The binder covered an exposed β-strand edge of a STAS domain-containing protein from Baekduia, together with the helix on one side of it and the strand and loop on the other.

Target sequence: MSVTSRVEHVALSGELDPVGSPGVLRAVRRAIRGGADAVVLHLEAVTFIDSSGLRALLGATDAADAAGVQLLILPGTQRVMDVVEAARLTGRLPFVGLP

Starting 65-residue minibinder: MYIFSQTVEVNDKDVSRVEVFAEPISDDRIKFIIFLYDKDGNLLEVITKEVEGDGESTVTIKLKN

Here is the predicted structure of the unmutated complex.
Amino acid sequence: MSVTSRVEHVALSGELDPVGSPGVLRAVRRAIRGGADAVVLHLEAVTFIDSSGLRALLGATDAADAAGVQLLILPGTQRVMDVVEAARLTGRLPFVGLP
Amino acid sequence: MYIFSQTVEVNDKDVSRVEVFAEPISDDRIKFIIFLYDKDGNLLEVITKEVEGDGESTVTIKLKN
């Protein structure tokens, strides 16, 4: 009996800074190796993001694209989304549910 | 930083859309709230799962009898 879909939801909590950000790519790659049809990143519990975090989100997007796995990102707090917009990455990352 | 994983596997043709929210409980715990909808948008079921930091959980939606 085959599974009709398998989606991995990865929730991030805390700071996407140089210490925390490498974990993002590792988690996405684990989901891909685990056979996920799609990966959804949840940012609602992220309290801080800097350039390291932005690069990690881009890297995760690139890894999913390279593997043929759909990656979607649910937006975080306004503070986090302001940083993404200031870096002009809102349209380059696969955000869903934006106003 | 903590990372939480929730796998949702659907093997039920009545389920057309899955919506998942990740509600923080504490620094190292999160509650995933999983909404299952049919093709007409009717809510079929709500499932909640609490996951500890760097932990994972799997929900499998089986075919209806």

Every structure and every binding outcome described here was a computational prediction, not an experimental measurement.

The binder's first strand paired with the target's exposed edge, with Y2, F4, Q6, V8 and V10 making backbone hydrogen bonds to target S13, A11, H9, V7 and S5, respectively. On the helix side, binder M1 and I3 packed around target L12. On the other, binder V20, A22, P24 and F32 covered target H9, A11, H42 and A45. A script made each variant from the best design so far, the incumbent. Residues below are the binder's unless marked as the target's.

I3M/F4R was strongly disfavored by the calculation, and no reliable pose emerged. I3 had nestled against target L12, G23 and A27, and F4 had covered target A11 and S13. A flexible methionine and a charged arginine may have suited these small or nonpolar neighbors poorly.

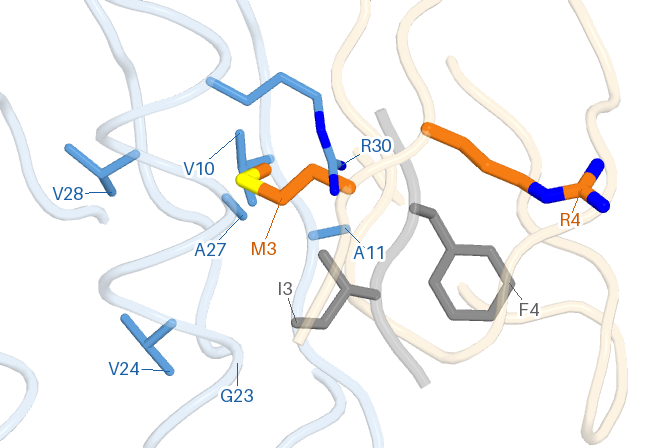
I3M/F4R laid onto the earlier pose near target A11, G23 and A27, with old side chains gray, new ones orange and target residues blue. Each close-up shows one of several predicted models, with close polar atoms joined by dashes; the discussion ignores those that don't recur across predictions.

Y2F/I3R/F4L/N11T was predicted to bind far more weakly and could not be placed with confidence. Putting a charge into the nonpolar site of I3 was a plausible cause, though it was not tested alone.

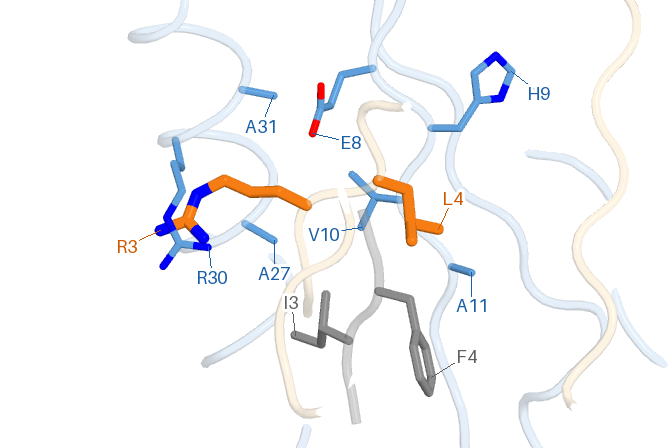
I3R/F4L on the earlier pose, near target A11, A27 and R30.

With Q6D/N11T/V20T/F32N, predicted affinity fell sharply and the pose became uncertain. V20 had rested on target H9 and H42, and F32 on target A11, so polar replacements probably eroded that hydrophobic cover.

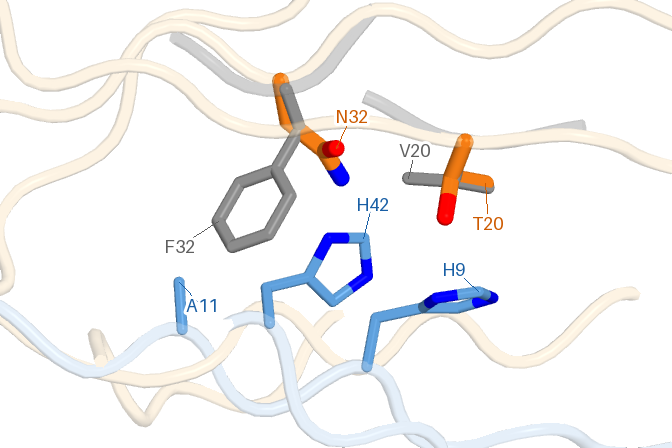
V20T/F32N on the earlier pose, near target H9, A11 and H42.

M1K/S5N/V20Y/F32Y was heavily disfavored, again without a dependable pose. It put a charge where M1 had touched target L12, L16 and G20, and the tyrosines may have crowded the other side of the interface.

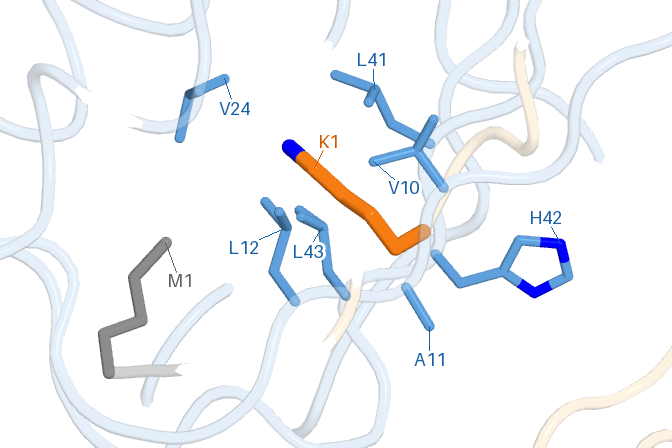
M1K on the earlier pose, near target L12 and V24.

For I3V/V8T/E9L/F21L, predicted binding was much weaker, and no clear complex formed. The mutations shortened the side chain facing the target helix and removed the acid that had formed a salt bridge with target R6. Either loss could have mattered.

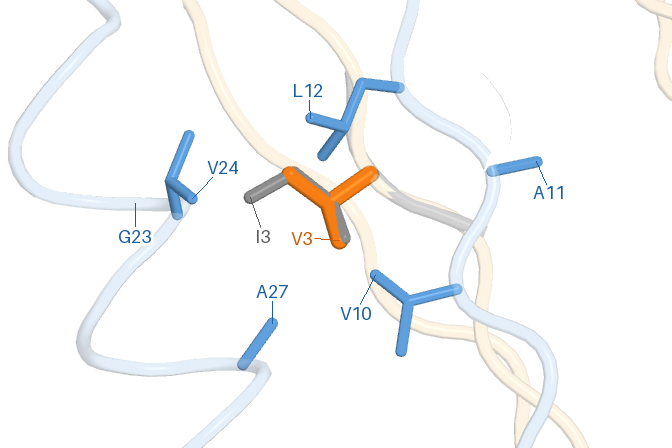
I3V beside target L12, G23 and A27.

F4Y/F21L/D27S/F32N lowered predicted affinity greatly and left the placement unresolved. F21 and D27 had only grazed the target, so suspicion fell on the changes to the rings over target A11.

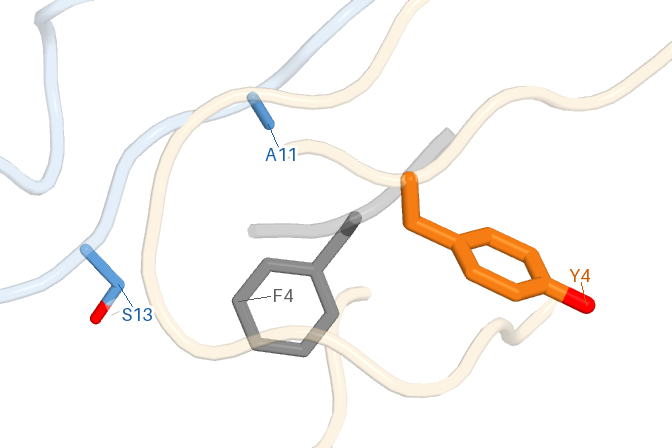
F4Y on the earlier pose, near target A11 and S13.

The calculation strongly disfavored Y2F/F4M/E9D/F21R and found no convincing pose. Losing the ring over target A11 or shortening the acid that reached target R6 may have contributed.

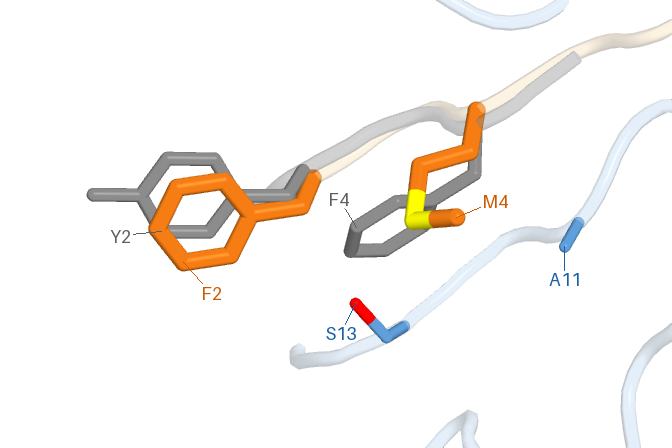
F4M/Y2F beside target A11 and S13.

F4Y/Q6L was predicted to bind more tightly and became the incumbent. Y4 kept the backbone bond to target A11 and the packing on target A11 and S13, L6 kept the backbone bond to target H9, and M1 lost contact with target L12. These contacts did not explain the gain. Still, tyrosine was evidently acceptable at position 4, which made F32N the likelier problem in the earlier F4Y variant.

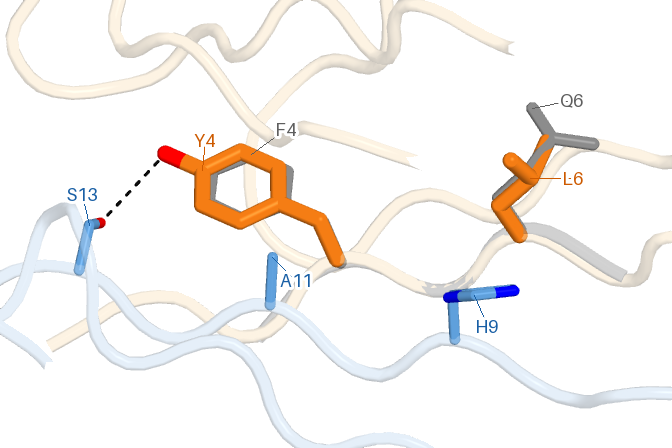
F4Y/Q6L beside target H9, A11 and S13.

I3W/L6A/V8L/I30F sent predicted affinity far down, with no trustworthy pose. Tryptophan was probably too large for the space by target G23 and A27, and alanine and leucine generally favor a strand less than the residues they replaced.

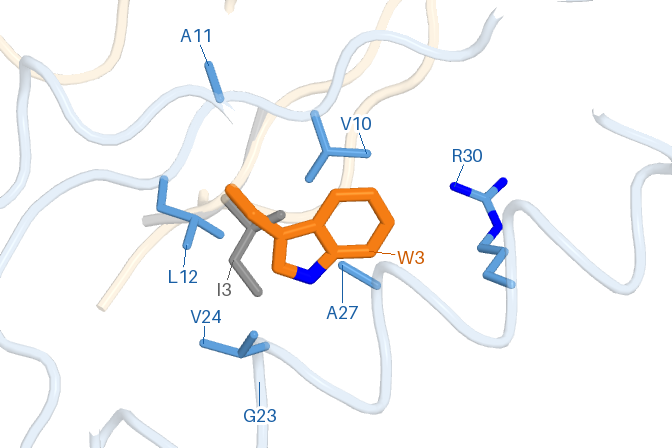
I3W beside target L12, G23 and A27.

Y2H/N11Q/I30M/K62P was favored by the calculation, and all four mutations were carried forward. M30 packed against target A11, which isoleucine had hardly reached, and H2 preserved the backbone bond to target S13. Q11 gave up the hydrogen bond N11 had made to target T4, while position 62 had no stable contact before or after. Elsewhere, M1 regained target L12, but Y4 stopped packing on target S13 and E9 on target R6. Methionine's longer reach was a reasonable explanation, though it was not tested alone.

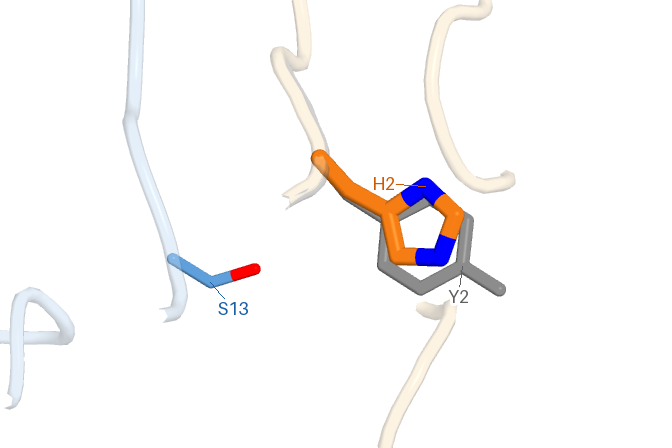
Y2H beside target S13.

L6F/E9Q/Q11H/D27A was predicted to bind much more weakly. F6 added packing on target H9, Q9 on target T4 and R6, and H11 on target T4, yet Y4 lost a hydrogen bond it had been making to target S13. That loss hardly seemed to explain so large a drop.

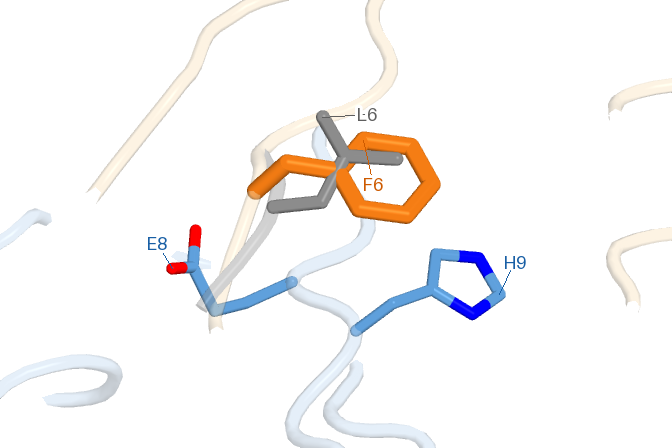
L6F beside target E8 and H9.

Predicted affinity fell steeply for M1L/L6K/V10E/M30Y, which had no well-defined pose. Charges replaced nonpolar side chains on the pairing strand, and a bulky ring replaced the methionine against target A11. Either could have disrupted the fit, as could the branched leucine at position 1.

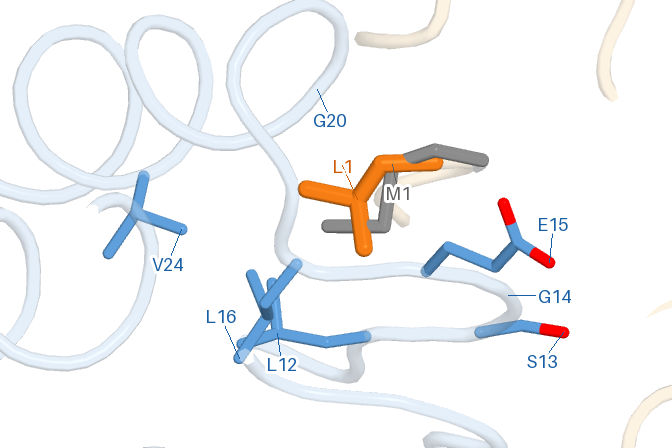
M1L beside target L12, L16 and G20.

S5I/K13P/P24K/S26A raised predicted affinity and took over as the incumbent. I5 packed against target E8, which serine had only brushed, and K24 reached target S13 while keeping proline's contact with target A45. P13 and A26 made little or no contact. V10 gained a backbone hydrogen bond to target T4 and Y4 packed on target S13 again, although M1 slipped off target L12. Adding a β-branched residue to one strand and removing proline from another may have steadied the binder's sheet.

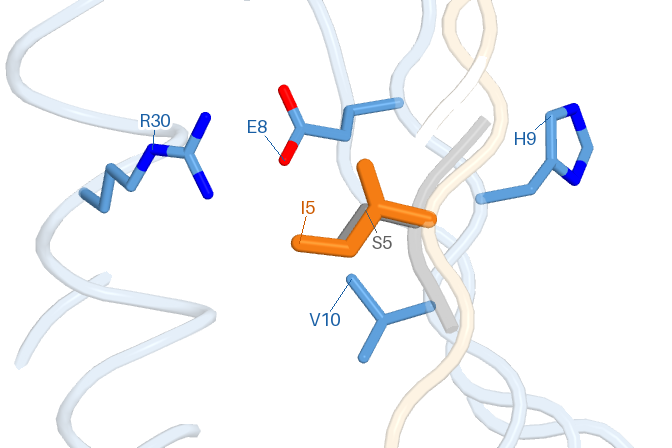
S5I beside target E8, H9, V10 and R30.

E19D/F35Y was strongly disfavored. Neither original residue had made steady contact, and D19 merely skimmed target E44, but the binder adopted a different pose. The local contacts offered no explanation, and an effect on the binder's own fold was only a possibility.

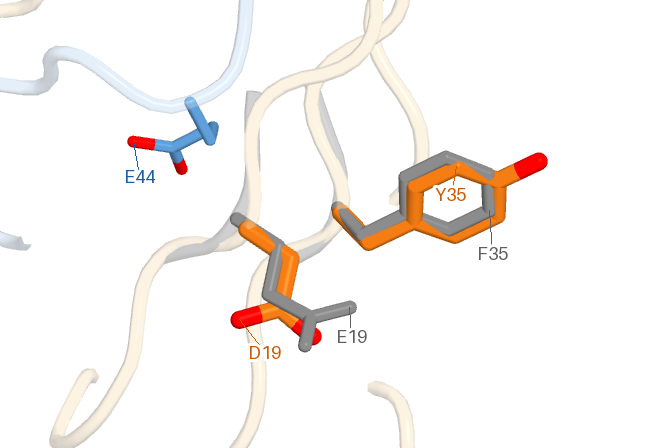
E19D/F35Y near target E44, with the old binder laid onto the new pose.

H2V/Y4W/M30I/E56W was computed to bind far more weakly. V2 and W4 kept their backbone bonds, and M1 even gained contacts. However, W4 lacked tyrosine's hydrogen bond to target S13, I30 drew back from target A11, and W56 replaced a salt bridge to target R30 with packing. The added nonpolar contact apparently did not repay those losses.

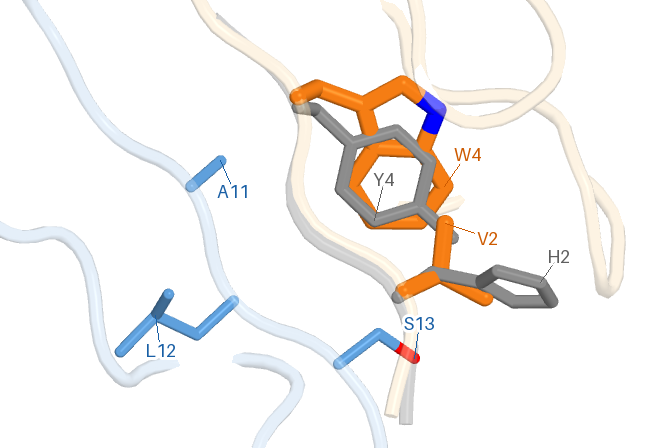
Y4W/H2V beside target A11, L12 and S13.

With I3K/T7R/M30L/F32I, predicted affinity plunged and no credible pose remained. K3 brought charge to the nonpolar helix site, R7 stood where threonine had touched the positively charged target R6, and the side chains of M30 and F32 over target A11 were reshaped. Any of these might have hurt.

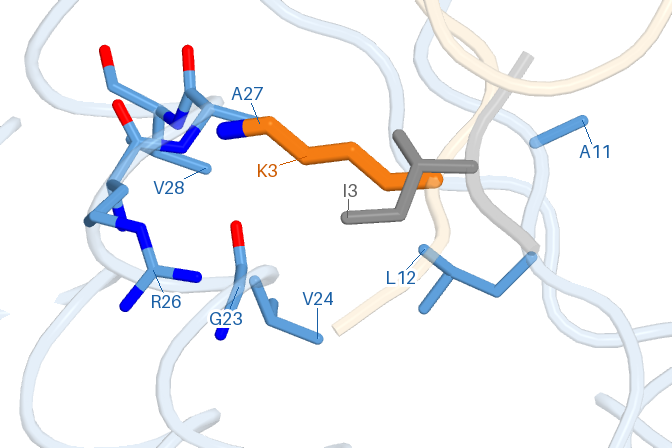
I3K on the earlier pose, near target L12, G23 and A27.

The calculation heavily disfavored Y4R/E9Q/V10I/Q11R. R4 still hydrogen-bonded to target A11 and S13 but lost the ring's packing, suggesting that polar bonds alone were not enough there. Q9 gained a hydrogen bond to target R6, whereas I10 lost its bonding to target T4 and R11 lost the packing on target V3. I3 and I5 also came away from target A27 and E8, respectively.

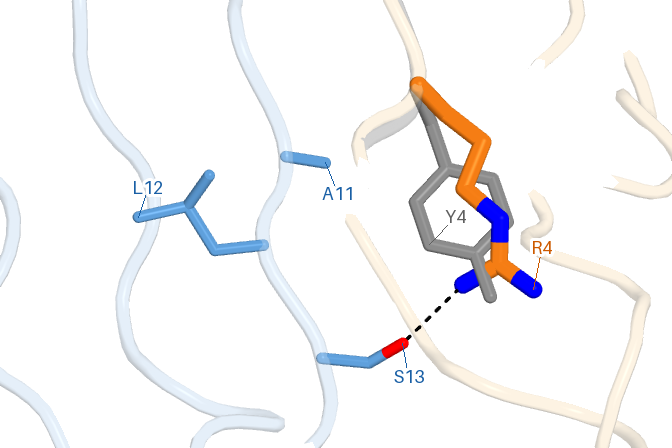
Y4R beside target A11, L12 and S13.

E9H/V10T/V20M/E56H gave much weaker predicted binding, in an altered pose. T10 paired with target V7 instead of target T4 and S5, which suggested a slipped strand register. H9 moved to target E8, M20 left target H9 and spread over target A11, H42, E44 and A45, and H56 touched target A27 with the salt bridge gone.

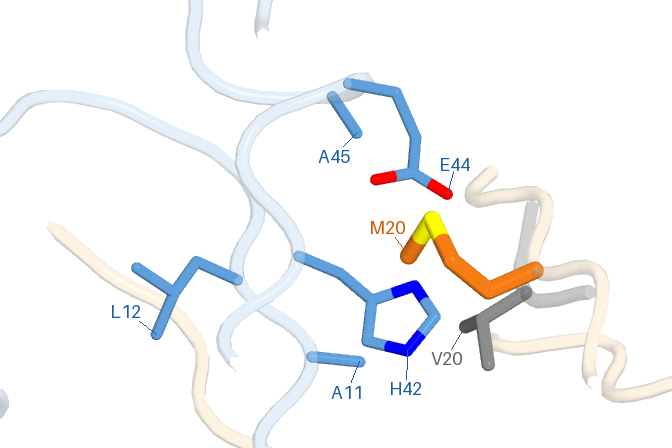
V20M near target A11, H42, E44 and A45, with the old binder laid onto the new pose.

L6I/E9K/V10A/K24L was predicted to bind more weakly. I6 added packing on target H9, and L24 kept lysine's contacts. The likelier costs were K9, which put a positive charge near target R6, and A10, which held the backbone bond to target S5 but let go of target T4.

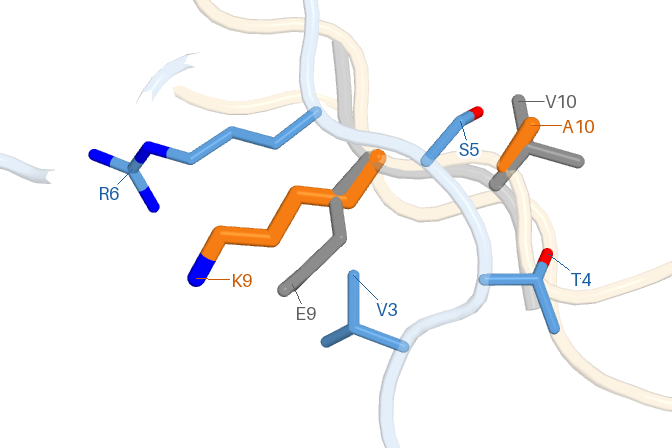
V10A/E9K beside target V3, T4, S5 and R6.

The best design overall carried Y2H/F4Y/S5I/Q6L/N11Q/K13P/P24K/S26A/I30M/K62P. It had a confidently modelled interface and was predicted to bind far more tightly than the start.

Final sequence: MHIYILTVEVQDPDVSRVEVFAEKIADDRMKFIIFLYDKDGNLLEVITKEVEGDGESTVTIPLKN

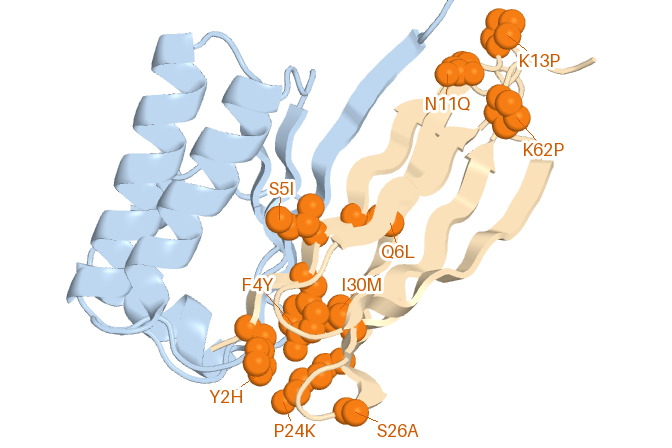
The final complex, with the target pale blue, the binder pale orange and side chains that differ from the start as orange spheres.

For this target, the predictions favored a strand paired in register along target T4 to S13, through the backbones of binder positions 2, 4, 6, 8 and 10. The preferred strand had isoleucine at 3 against the target helix, tyrosine at 4 offering both a ring and a hydrogen bond to target S13, and aliphatic side chains at 5, 6, 8 and 10. Around it, the favored design placed M1 on target L16 and G20, a compact V20 on target H9 and H42, M30 and F32 over target A11, K24 on target S13 and A45, and an acidic E56 opposite target R30.

Every variant that replaced M1, I3, E9, V10, V20, F32 or E56 was disfavored, although mutations always came in groups, so no single position was shown to be essential. The predictions argued against charge or a change of size at position 3, polar replacements at 20 and 32, and positive side chains near target R6. They also gave no reward for extra packing when it came with a shifted strand or the loss of the Y4 hydrogen bond to target S13.